Substitutions in a minibinder against a Pollutimonas antitoxin domain

The target was an antitoxin Xre/MbcA/ParS-like toxin-binding domain-containing protein from Pollutimonas, possibly represented here by a single domain.

Target sequence: MDPIERILVVQHGIEAENFTNVAQSMRLSKERVAAILGMGASTLDRKIQTKKLLTTDQSERLVATAKLIGQVQTMVEESGDPKGFDAAQWFATWLDKPLSALGGHKPAEIMNTAEGRELVSKLLSTAQSGAYV

Starting binder sequence: SAEELEKKIEEKIKEVEELLEKAEPDDKEFGEKQVAEYREMKEKLMEQAKDEELREEAEELLKIVLEGLENQEKDLKIDIEEWEEEKQ

The target site combined a stretch from A35 to K47, a polar patch around D57 and R61, and the loops and helices from L102 to L119. The 88-residue minibinder met it mainly through helices 2 and 3. Nothing was measured experimentally: all structures and binding effects were computed. Each step modified the template, the best design so far, and was compared with it. Substitutions always refer to the binder.

1. D75T, in helix 3, came out behind in the prediction. Aspartate had formed a salt bridge with target R61, whereas threonine offered only a hydrogen bond. Losing the charge pairing probably contributed, and binder E67 also lost its hydrogen bond to the backbone of target A114.

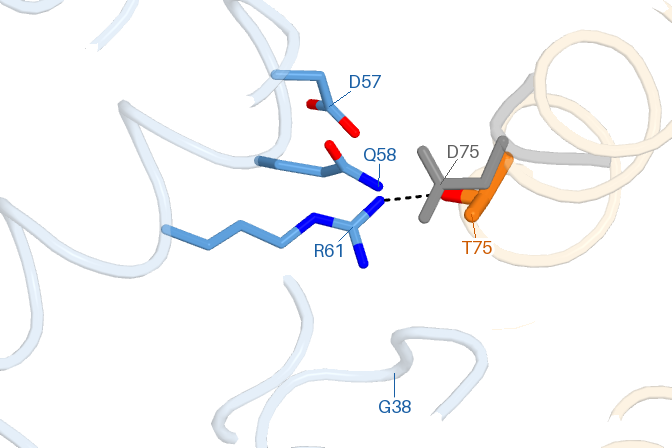
D75T near target G38, D57, Q58 and R61, with the old side chain gray, the new one orange and target residues blue. Each close-up shows one of several predicted models, with close polar atoms joined by dashes; the text follows the consensus of the predictions, so the two can differ.

2. D27T, in helix 2, was strongly disfavored by the calculation. Aspartate had hydrogen-bonded to the backbone of target S42 and T43 and to the T43 side chain. With threonine the binder could not be placed reliably, leaving no new contacts from which to infer a cause.

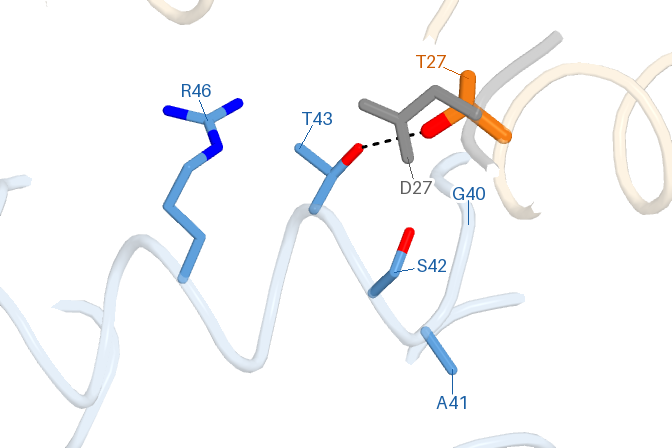
D27T beside target G40, A41, S42, T43 and R46.

3. With E24Q and I64F, the modelled interface deteriorated sharply. Loop residue E24 had hydrogen-bonded to target S42, while I64 in helix 3 had rested against target I110, T113, E115 and G116. No dependable complex emerged. Phenylalanine may have crowded that patch, but the substitutions were not separated.

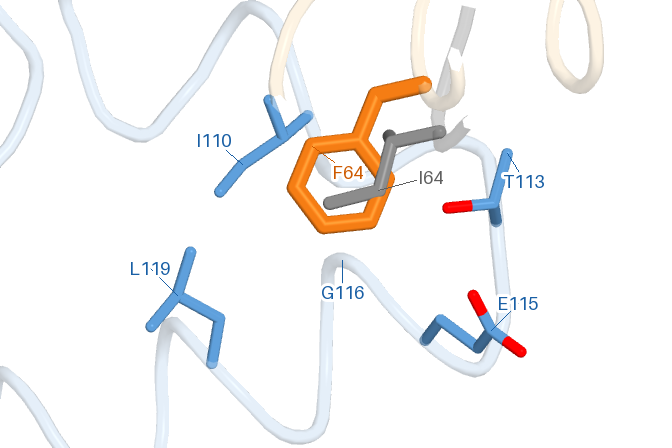
I64F among target I110, T113, E115, G116 and L119.

4. The predicted effect of D27K with E57F was strongly negative. Lysine reversed the charge beside target S42 and T43, and phenylalanine replaced a helix 3 glutamate that had only grazed target A101. The binding arrangement became uncertain, and neither substitution could be singled out.

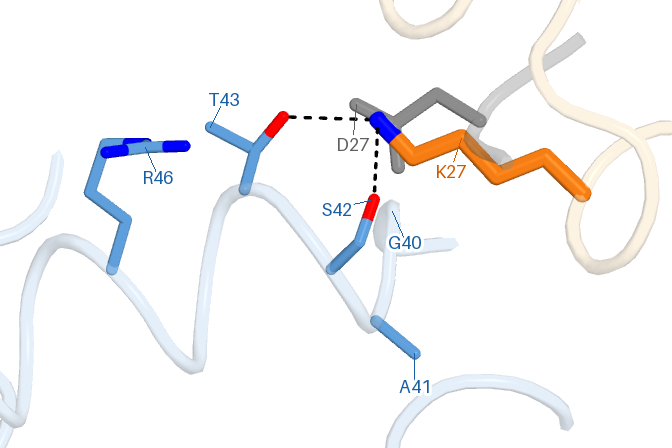
D27K beside target G40, A41, S42, T43 and R46.

5. Y38H, in helix 2, was computed to be favorable and entered the template. The smaller histidine preserved tyrosine's hydrogen bond to target N112. Meanwhile, binder F30 exchanged contact with target M39 for A34 and A41, so the benefit may have come from a small adjustment in fit.

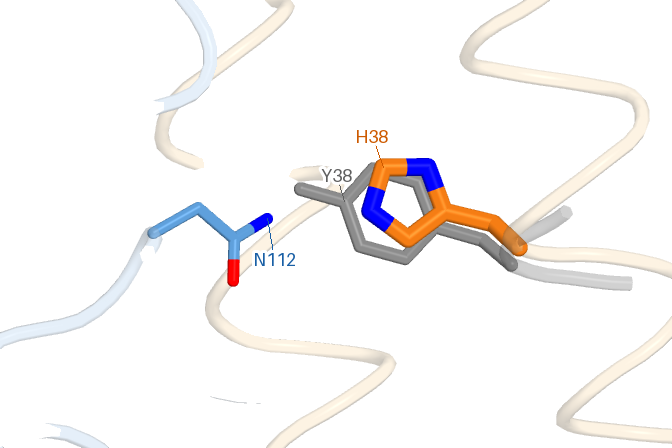
Y38H next to target N112.

6. Together, F30A and Q48R in helix 2 came out behind in the prediction. Phenylalanine had covered target A34, A35, G40 and A41, whereas alanine made no lasting contact. Arginine lay against target G103 without glutamine's hydrogen bonds to the G103 backbone and H105. Either loss could have mattered.

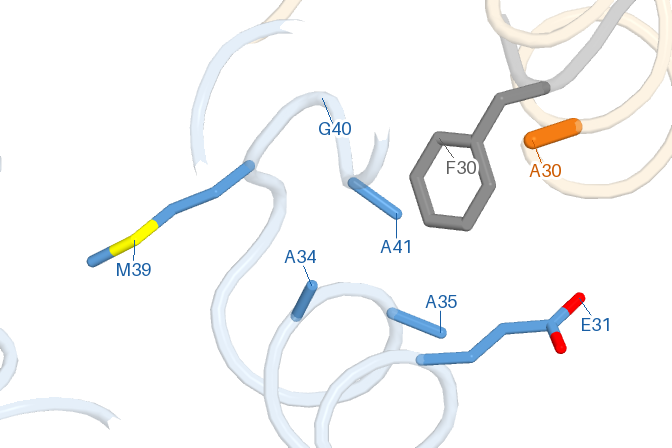
F30A opposite target E31, A34, A35, M39, G40 and A41.

7. The modelled interface improved with E57D and I78V, and both were carried forward. Each shortened a helix 3 side chain. Binder position 57 lost the hydrogen bond it had been making to the backbone of target G103, while valine, like isoleucine, only brushed target T55. These contacts did not explain the gain or identify its source.

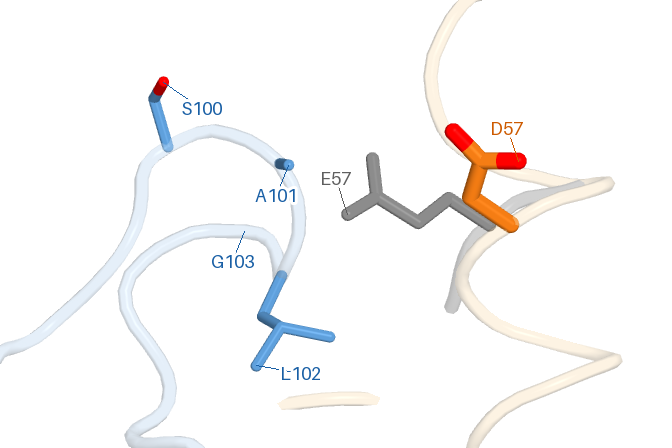
E57D near target S100, A101, L102 and G103.

8. D75R was computed to be highly unfavorable. It replaced the acidic partner of target R61 with another positive charge, and no reliable complex was obtained. Repulsion was a plausible cause. Alongside D75T, this suggested that the position was best served by an acid.

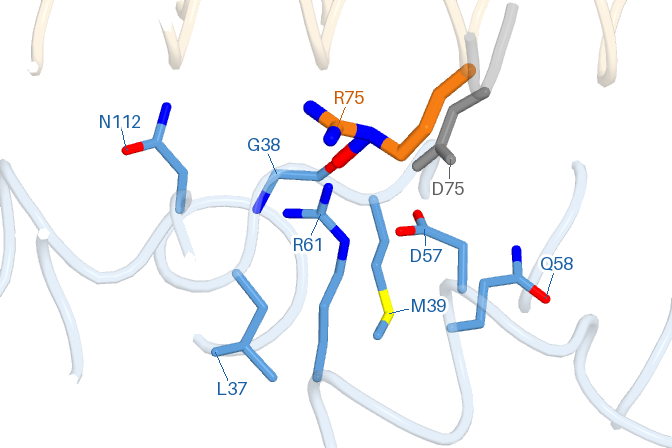
D75R near target L37, G38, M39, D57, Q58, R61 and N112.

9. M41F, in helix 2, left the prediction essentially unchanged and was not retained. Phenylalanine kept methionine's contacts with target H105 and E109 and also reached I110. The surface apparently accommodated either hydrophobic side chain without rewarding the broader contact.

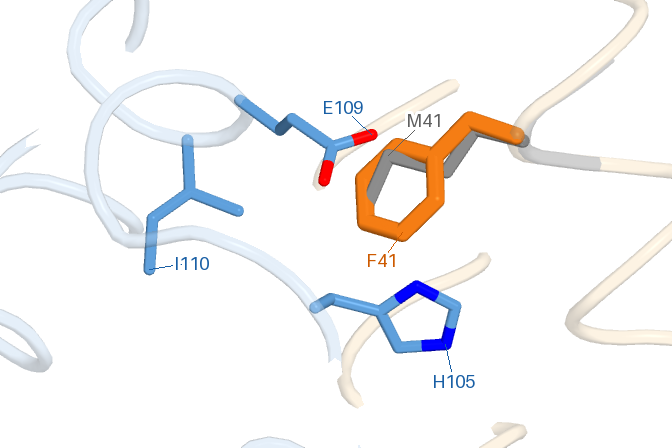
M41F against target H105, E109 and I110.

10. The calculation was similarly indifferent to Q34W in helix 2, and the template stood. Glutamine had skimmed target A34, A35, G38 and M39. Tryptophan lay against G38 and hydrogen-bonded to the A35 backbone, so there seemed to be room for a large ring but little advantage in it.

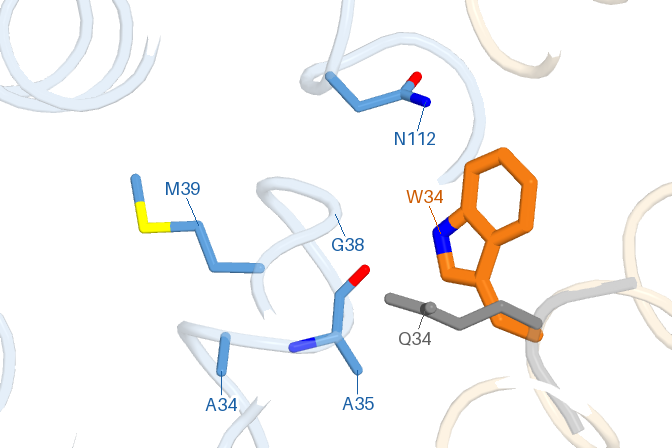
Q34W beside target A34, A35, G38, M39 and N112.

11. F30R came out far behind in the prediction. Arginine formed a salt bridge with target E31 and still touched A41, but gave up phenylalanine's packing against A34 and A35. Binder D27 also lost contacts with target G40, S42 and T43. An ion pair seemed a poor exchange for a ring covering these small residues.

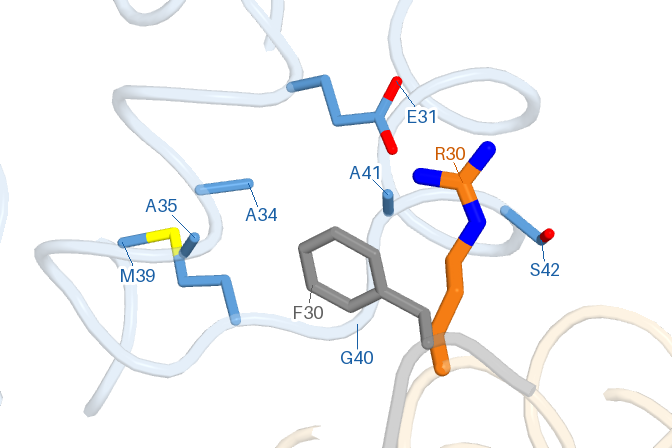
F30R near target E31, A34, A35, M39, G40, A41 and S42.

12. For E82R, in helix 3, the predicted effect was strongly negative. A salt bridge with target K47 gave way to two positive charges in close proximity. Repulsion was the likely explanation, although binder D27 also lost contacts with target G40 and S42.

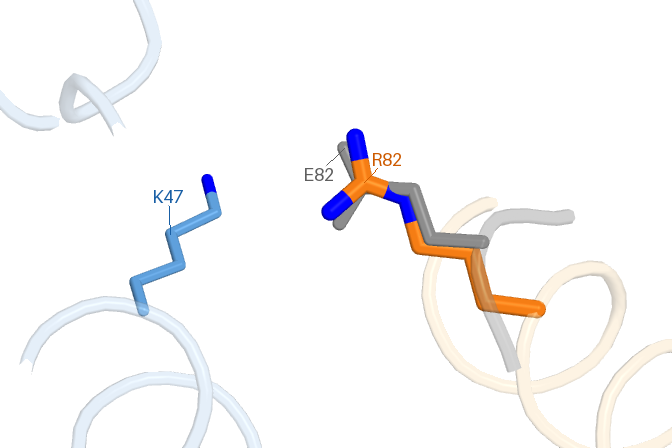
E82R next to target K47.

13. F30L with N71S was heavily disfavored by the calculation. Leucine retained contact with target A41 but not A34 or A35. In helix 3, serine hydrogen-bonded to target R61, replacing asparagine's bond to the N112 backbone, and binder I64 and E67 lost contacts with target E115 and A114, respectively. Both regions had changed, so the cost could not be apportioned.

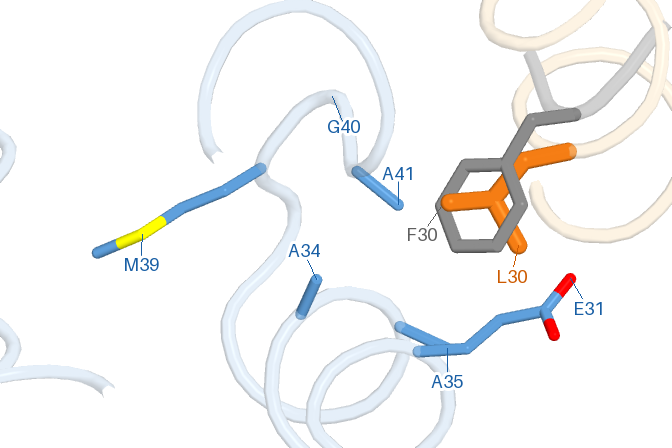
F30L opposite target E31, A34, A35, M39, G40 and A41.

14. The modelled interface deteriorated with D26E and Q48R. In helix 2, the longer glutamate turned a marginal contact with target S42 into a hydrogen bond, while arginine again lost glutamine's bond to the backbone of target G103. The parallel with step 6 cast suspicion on Q48R, although it was never tested alone.

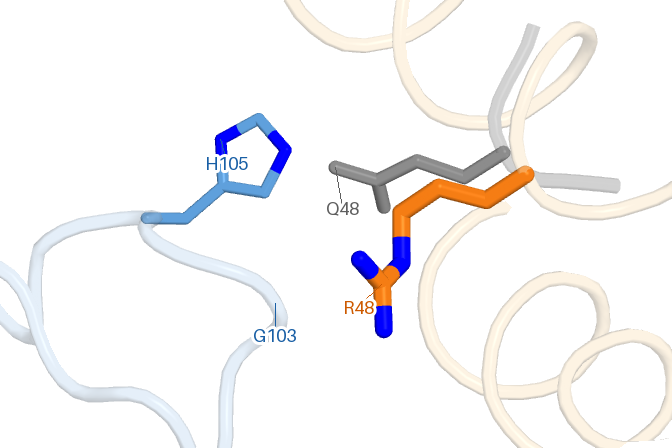
Q48R beside target G103 and H105.

15. D27I was favored by the calculation and joined the template. Isoleucine only grazed target S42 and T43, abandoning aspartate's hydrogen bonds, and binder E24 lost a salt bridge with target R46. Binder F30 shifted from target A34 and A41 onto G38, M39 and G40, which may have compensated. Those hydrogen bonds were therefore dispensable in this template, and the contacts did not reveal why threonine had fared so differently in the starting design.

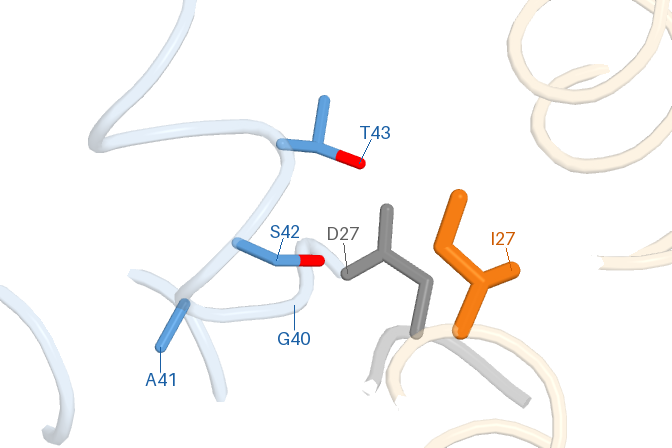
D27I beside target G40, A41, S42 and T43.

16. E24S was computed to be very unfavorable. Neither glutamate nor serine held a persistent target contact in this background, so direct interactions did not explain the result. An effect on the binder's own loop was possible.

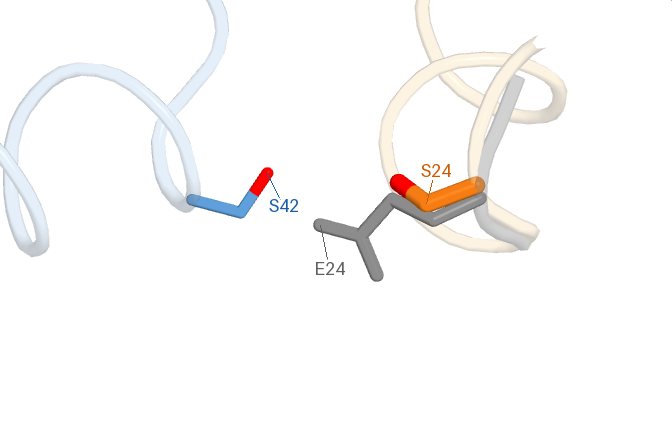
E24S near target S42.

The best design was that of step 15. It carried D27I, Y38H, E57D and I78V and came out far ahead of the starting design in the prediction, with a confidently modelled interface.

Final binder sequence: SAEELEKKIEEKIKEVEELLEKAEPDIKEFGEKQVAEHREMKEKLMEQAKDEELREDAEELLKIVLEGLENQEKDLKVDIEEWEEEKQ

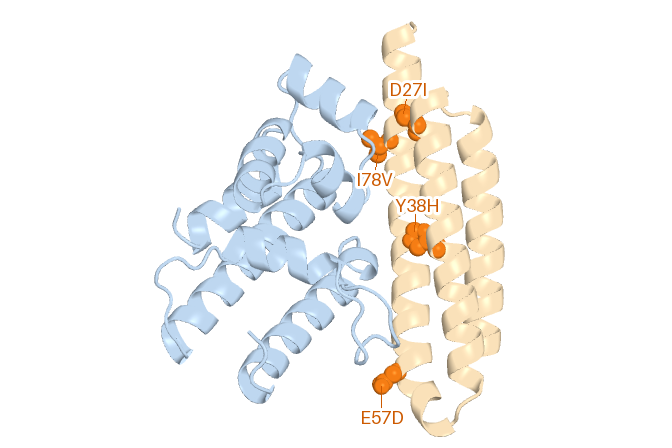
The final complex, with the target pale blue, the binder pale orange and side chains differing from the start shown as orange spheres.

Against this target, the predictions favored acidic binder side chains facing the basic residues. In the final model, D75 paired with target R61, and E82 and E86 with target R46. Binder K74 supplied the opposite polarity at target D57, and binder D79 hydrogen-bonded to target T43. Arginine at 75 or 82 was strongly disfavored, and even neutral threonine at 75 fell behind.

The predictions also favored keeping the aromatic F30 over target A35 and G38 to G40. Every design replacing it did worse, though only arginine was tested alone. Further packing came from binder L61 on target L102, M41 and K44 on target H105, and I64 on target I110, T113, E115 and G116. The polar binder residues Q48, E67 and N71 bonded to the target backbone at G103, A114 and N112, respectively, and paired substitutions involving 48, 64 or 71 all lost ground.

Finally, the calculations preferred isoleucine at binder position 27, histidine at 38 and the combination of D57 and V78, while disfavoring threonine at 27 and serine at 24. Aromatic rings at 34 and 41 were tolerated, but their added contacts brought no predicted benefit.